# A helical minibinder at the surface of bacterial superoxide dismutase

The starting design is a 64-residue minibinder that lays two helices against a bacterial superoxide dismutase, with the second helix supplying most of the interface. All structures and binding effects described here are predicted by computation, and none has been measured.

Target sequence: MKRRKFIYSLGAISALSYINPLANNLTKLTNNNNRRNLTMGKFELPALPYEYDALEPHIDKMTMEIHLTKHHNAYVTKLNGAVEGNDLEGKALEDMFGNISSLPGAVRNNGGGHFNHSLFWNIMKKNGGGTPDGALSDAINAAFGSFDTFKSNFGDAAATRFGSGWAWLIKQDGKLLVTSTPNQDNPLMDVADEKGTPILGLDVWEHAYYLKYQNRRPEYIEHWWNVINWQEVAKRFSEAK

Starting binder sequence: MTPEEQLRKALEELHEEMVAIVKALDEATTEEEKEAYKNEFFDVAEEREEVQFELRDVIEEEAQ

Modelled complex:
């Protein structure tokens, strides 16, 4: 794919190209092609753990298919390109987030995008929803007073994230906290307002919901509660520090 | 216009394109037309995302 024009440039083409002077990383991406021609990229697109229509009617099949195969795949491709041939090559993605502010923007954008979406697919499932139990339920009650208050706080964070970004439930110093991040930032990053281990996340970029819900982000949020995989969230809670 | 103002205008124009595509999708009568509009929607959404990243970079540079 010839840069689908991230950085792109010319003529009577789409709006993608008209500010291309800021995009100078194309040349770097092509310099090391020979060293990689027999190997897969360092980062890989994960398999979706369910069928593309598994989250219907809450998240439509077309959105799930394109969100994974086009948007998430682009993050992986661009991330591999951004680390190729430099001192980030071979590093684990999570080891980059603590000083993301000193790394190239392409690593922040595409590393964040890859991490965030990898979490997102796994914390949803066919016939999800309901309420958590056990230690996760206890932690939610301790932090928020009740599950209903937690839902309200999380929904508010998701609804009021102006522009595009993510809402999060994070574990911070053994306690749960609701926060949000812009763009493809996440709470593991040094740039995040609240830092901690994300255990639940909701994508509020327009590509996640606009085809079905248009400007009705609150309706998307309300439907999303029906697809949460609370077992996976509880597992992430027990593993988080 | 400043770079920030140009990027904000581009985001607004791309949003208007997304609105127009959803209207066209609502009026489409064949599955082939509907599929074409759905794909166009996601192409524009991806373009808007790249502009959003550039806007952040401009804002953060100005804040330094």

On helix 2, binder Phe41 rests on target Tyr210 and Leu211, while its neighbour Phe42 sits among target Met62, Thr63, Ile66, His207 and Leu211. Further along, binder Glu49, Gln52 and Phe53 gather around target Trp205. Binder Asp43, Arg48, Glu50 and Glu60 form salt bridges with target Lys70, Glu206, Lys78 and Arg108, respectively. Helix 1 leans on target Glu206, Tyr210 and Gln214.

Each step makes several replacements in the parent sequence, the best binder up to that point, so explanations involving a single residue are inferences.

## The aromatic contacts of helix 2

Step 1 changes glutamate 35 to glutamine, phenylalanine 53 to leucine and glutamate 54 to aspartate, with a large predicted loss. Leu53 keeps target Asn109, Asn183 and Trp205 but no longer reaches Gln184, and the binder shifts. Gln35 only brushes target Met62, while position 54 has no lasting contact in either form. Leucine may fill the site less well than a flat ring.

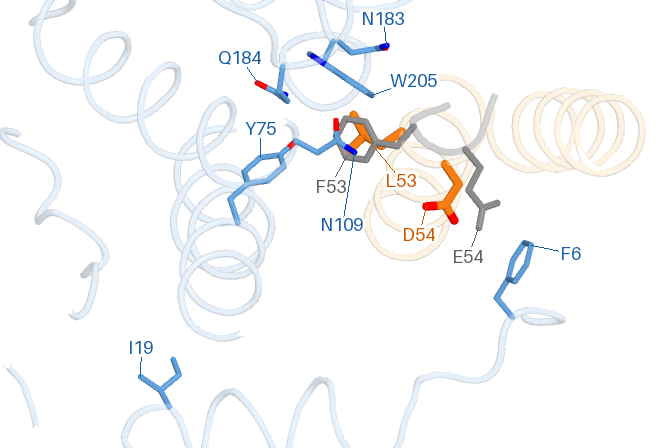
Phenylalanine 53 to leucine and glutamate 54 to aspartate, with old side chains gray, new ones orange, and target residues including Asn109, Gln184 and Trp205 blue. Dashes in these pictures mark polar contacts in a single prediction; only those that persist from model to model count as bonds in the text.

Step 2 converts leucine 25 to isoleucine, phenylalanine 41 to valine, phenylalanine 42 to glycine and glutamate 47 to isoleucine. Predicted binding is much weaker. Val41 loses target Tyr210, and Gly42, lacking a side chain, merely grazes target Ile66 and Lys70. Ile25 meets target Met62 in the shifted complex, but this apparently cannot replace the nonpolar surface of both rings.

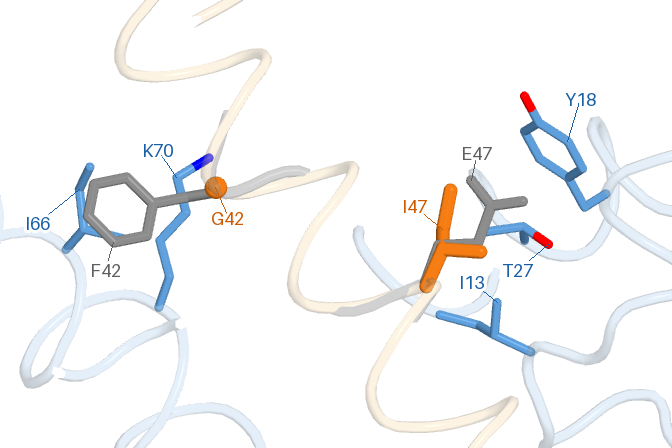
Phenylalanine 42 to glycine and glutamate 47 to isoleucine, with target Ile66 and Lys70 and the old binder superimposed on the new pose.

In step 3, histidine 15 to phenylalanine, phenylalanine 41 to tryptophan, phenylalanine 42 to tyrosine and arginine 56 to tryptophan give a predicted loss. Phe15 stays on target Tyr210, and Trp41 adds target His207. Tyr42 hydrogen-bonds to the backbone of target Lys70 but leaves Met62, Thr63, His207 and Leu211. Trp56 trades target Arg108 and Asn109 for Pro182 and Asn183. The binder moves, suggesting that the larger rings do not fit the original arrangement.

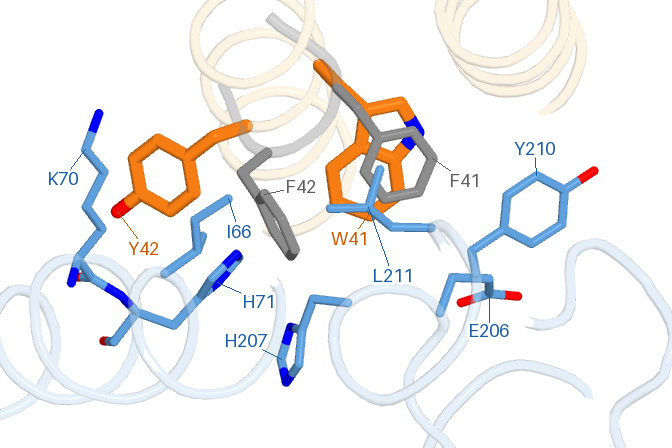
Phenylalanine 42 to tyrosine and phenylalanine 41 to tryptophan, with target Lys70, His207, Tyr210 and Leu211.

Step 4 pairs phenylalanine 42 to aspartate with glutamate 54 to histidine, and predicted binding is weaker. Asp42 touches target Ile66 and Lys70 and hydrogen-bonds to His71, but gives up the rest of the ring's packing. Position 54 remains unengaged. A short, charged side chain seems a poor match for a site lined partly by methionine, isoleucine and leucine.

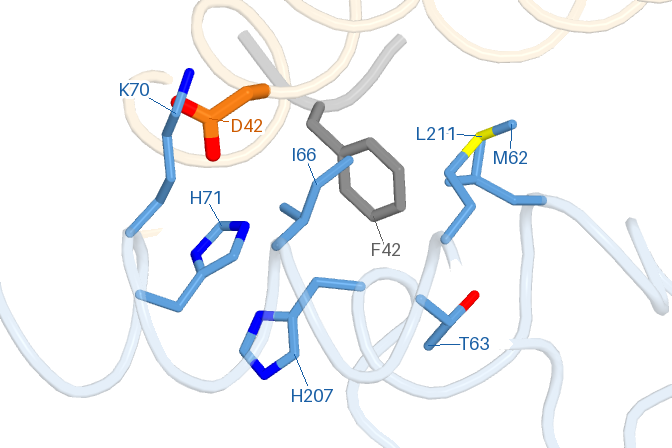
Phenylalanine 42 to aspartate, with target Met62, Ile66, Lys70 and His71.

Step 5 introduces alanine 10 to threonine, phenylalanine 42 to serine, phenylalanine 53 to tyrosine and glutamate 60 to arginine. The predicted loss is large. In a shifted complex, Ser42 rests only on target Lys70, and Tyr53 loses target Gln184. Arg60 places a positive charge beside target Arg108, turning a salt bridge into a likely repulsion. Any of these could contribute, whereas position 10 has no stable partner.

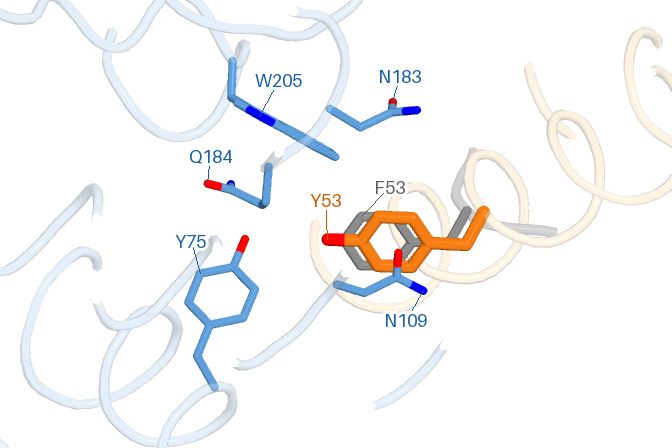
Phenylalanine 53 to tyrosine, with target Asn109, Asn183, Gln184 and Trp205.

## Helix 2 and its polar flanks

Step 6 changes asparagine 39 to tyrosine and arginine 56 to glutamine, leaving predicted binding about the same. Tyr39 settles against target Met62 and Ile66, which asparagine only skims. Gln56 escapes the like charge of target Arg108, but also surrenders packing there and a hydrogen bond to target Asn109. The effects may cancel, or both may be small. The starting design remains the parent sequence.

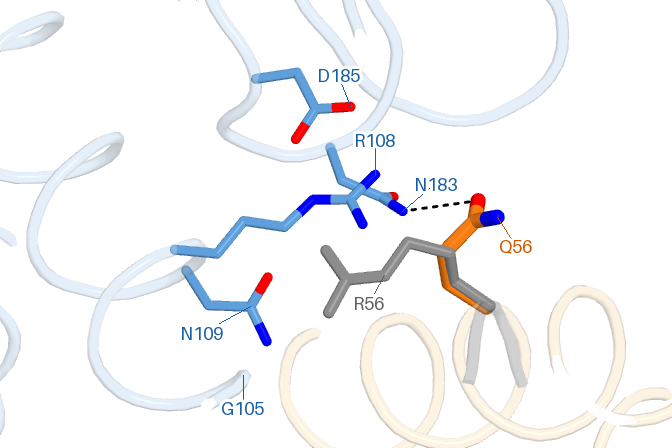
Arginine 56 to glutamine, with target Arg108, Asn109 and Asn183.

With phenylalanine 41 to arginine and glutamate 60 to asparagine, step 7 brings a large predicted loss. The variant cannot be placed reliably on the target, so its contacts are unknown. Plausibly, a charge is unwelcome against target Tyr210 and Leu211, and neutral asparagine cannot preserve the salt bridge to target Arg108.

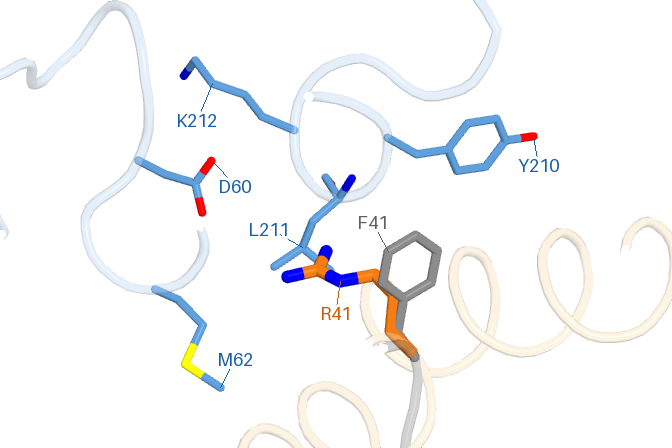
Phenylalanine 41 to arginine, with target Tyr210, Leu211 and Lys212 and the variant superimposed on the earlier design's pose.

Step 8 combines phenylalanine 41 to leucine with glutamate 46 to alanine, and predicted binding weakens. Leu41 holds target Leu211 but, like valine, misses Tyr210. Ala46 loses only glancing contacts, including those with target Lys70 and Lys78. Position 41 therefore seems to need the reach of a ring as well as hydrophobicity.

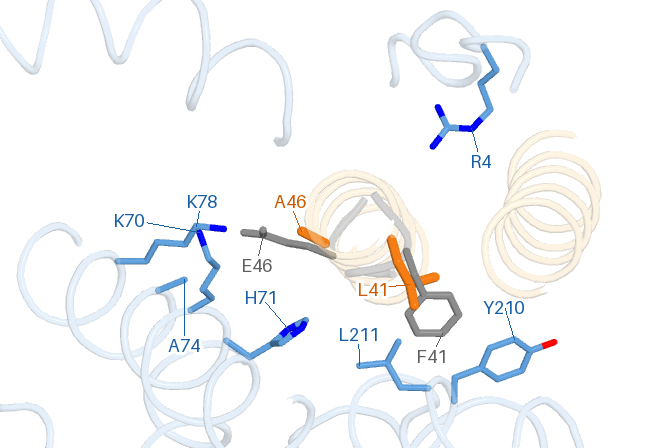
Glutamate 46 to alanine and phenylalanine 41 to leucine, with target Lys70, Lys78, Tyr210 and Leu211.

Step 9, glutamate 47 to glutamine and phenylalanine 53 to leucine, makes predicted binding much weaker. Position 47 gives up only a faint contact with target Leu16. Leu53 again loses target Gln184, and the binder moves, with Glu49 gaining hydrogen bonds to target His71 and His207. The resemblance to step 1, despite different accompanying replacements, strengthens the case against leucine here.

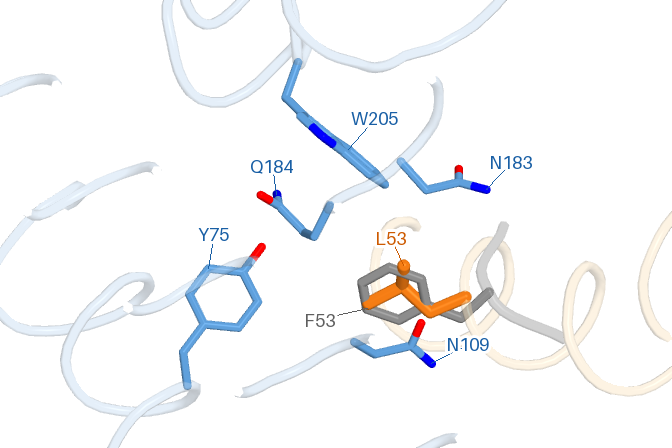
Phenylalanine 53 to leucine, with target Asn109, Asn183, Gln184 and Trp205.

## Around target Trp205 and Arg108

Step 10 changes leucine 14 to lysine, asparagine 39 to tyrosine, glutamine 52 to histidine and glutamate 54 to alanine. The result is a predicted gain. Tyr39 again covers target Met62 and Ile66, and His52 takes over glutamine's contact with target Trp205, where a ring may suit the flat indole better. Positions 14 and 54 make no persistent contact. Elsewhere, binder His15 gains a hydrogen bond to target Glu206 and binder Glu46 a salt bridge to target Lys78, although binder Phe53 leaves target Trp205. The credit cannot be divided, and all four replacements enter the parent sequence.

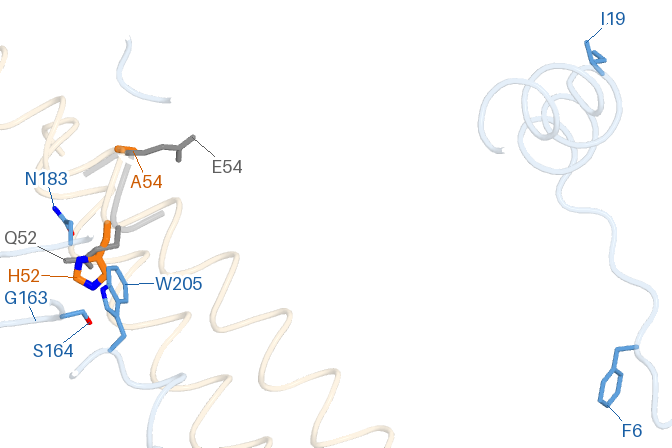
Glutamine 52 to histidine and glutamate 54 to alanine, with target Ser164, Asn183 and Trp205.

In step 11, valine 19 to threonine, phenylalanine 41 to alanine, arginine 56 to tyrosine and glutamate 60 to aspartate produce a large predicted loss. No dependable arrangement of the complex emerges. In the parent sequence, Val19 and Phe41 both lie on target Tyr210, while Arg56 and Glu60 engage target Arg108, so separate parts of the interface may be disturbed at once.

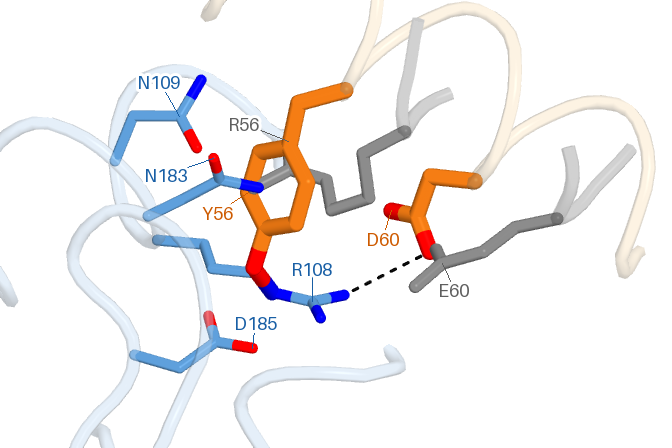
Arginine 56 to tyrosine and glutamate 60 to aspartate, with target Arg108, Asn109 and Asn183.

Step 12 converts aspartate 43 to alanine and glutamate 49 to leucine, and predicted binding is far weaker. Leu49 still touches target Trp205 but cannot keep glutamate's hydrogen bonds to target Tyr75 and Gln184. The binder shifts, and target Lys70 loses its salt bridges to binder positions 43 and 46. This stretch of the target appears to need polar partners.

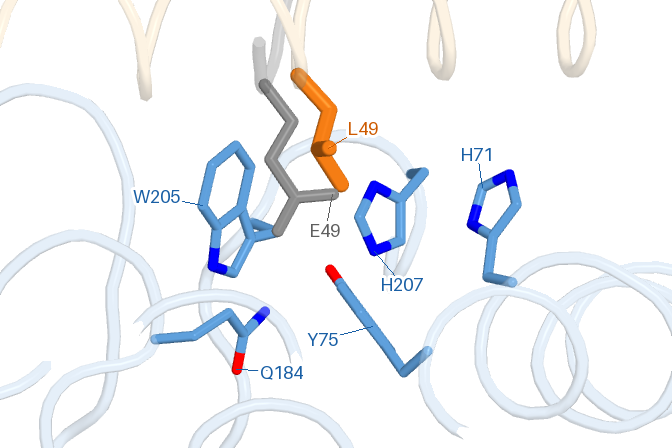
Glutamate 49 to leucine, with target Tyr75, Gln184 and Trp205.

## From target Met62 to Asn109

Step 13 pairs leucine 11 to isoleucine with glutamate 35 to tryptophan. Predicted binding is stronger. Whereas Glu35 hardly reaches target Met62 in the parent sequence, Trp35 lies across both Met62 and Ile66. As the binder resettles, its Tyr39 moves from target Met62 to Lys70, and its Phe42 exchanges target Thr63 for His67. Position 11 stays out of the interface, so a broad ring covering nonpolar surface is the likelier explanation. Both replacements are carried forward.

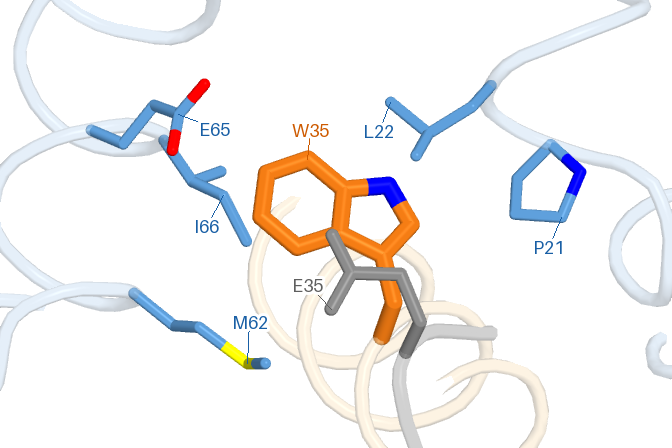
Glutamate 35 to tryptophan, with target Met62, Glu65 and Ile66 and the old binder superimposed on the new pose.

Step 14 introduces lysine 14 to leucine, aspartate 26 to asparagine and lysine 38 to glycine, for a predicted gain. The restored Leu14 rests against target Arg4, where lysine makes no stable contact, and Asn26 lightly touches target Gln214. Gly38 gives up lysine's packing against target Met62 and Leu211, a change that does not itself explain a gain. Removing that side chain may let the helix settle differently: the binder shifts, its Phe41 reaches target His207, and its Glu46 recovers a salt bridge to target Lys78 lost in step 13. All three replacements join the parent sequence.

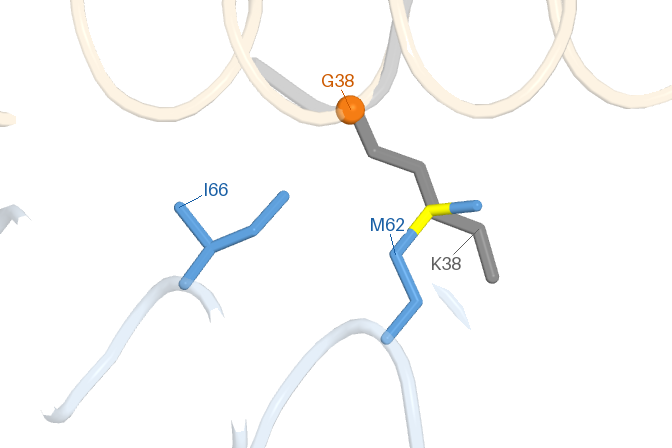
Lysine 38 to glycine, with target Met62 and Ile66 and the old binder superimposed on the new pose.

Step 15 changes alanine 10 to glycine, alanine 20 to serine, tyrosine 39 to histidine and phenylalanine 53 to lysine, giving a predicted loss. His39 preserves the contacts with target Ile66 and Lys70. Lys53 retains target Asn109 but loses Asn183 and Gln184, again pointing to the value of the phenyl ring. Gly10 and Ser20 have no lasting target contact, though both may make helix 1 less stable.

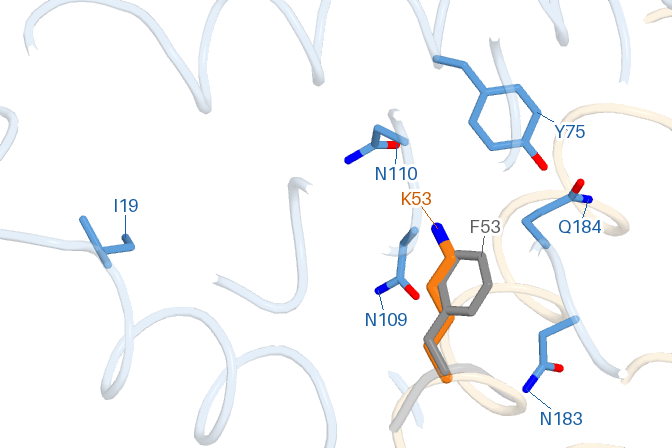
Phenylalanine 53 to lysine, with target Asn109, Asn183 and Gln184.

## The interface as a whole

The best design is that of step 14, with much stronger predicted binding than the starting design. It carries Ile11, Asn26, Trp35, Gly38, Tyr39, His52 and Ala54, while position 14 has returned to leucine.

Final binder sequence: MTPEEQLRKAIEELHEEMVAIVKALNEATTEEEKWAYGYEFFDVAEEREEVHFALRDVIEEEAQ

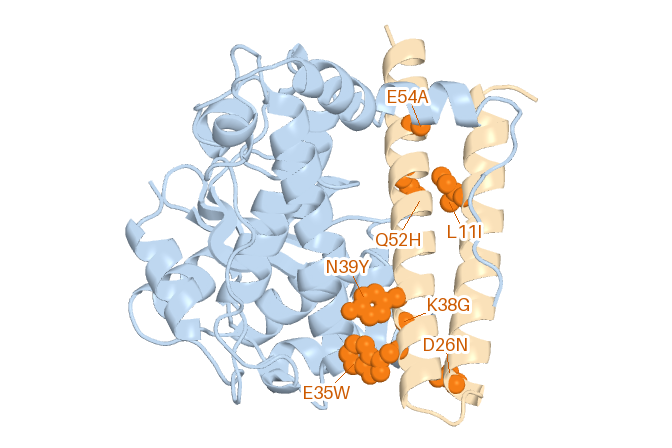
The whole final complex, with the target pale blue, the binder pale orange and side chains that differ from the start as orange spheres.

The predictions favor phenylalanine at binder positions 41, 42 and 53. Phe41 spans target His207, Tyr210 and Leu211, Phe42 lies between target Ile66, His71 and His207, and Phe53 covers target Asn109, Asn183 and Gln184. Every variant replacing one of these rings shows a predicted loss, although each also carries other replacements. The predicted gains keep all three, and two of them add nearby rings: Trp35 and Tyr39 around target Ile66, and His52 against target Trp205. Position 38 can do without a side chain.

Among polar contacts, the predictions favor Glu49 as a hydrogen-bond partner for target Tyr75 and Gln184. They also favor keeping acidic residues at binder positions 43, 46 and 60, opposite target Lys70, Lys78 and Arg108. The salt bridges of binder Arg48 and Glu50 are present in the final design but remain untested. The changes to avoid are shrinking, enlarging or charging the three phenylalanines, making the acidic contacts nonpolar, and placing a positive charge at position 60. In these models, a new hydrogen bond does not make up for lost aromatic packing.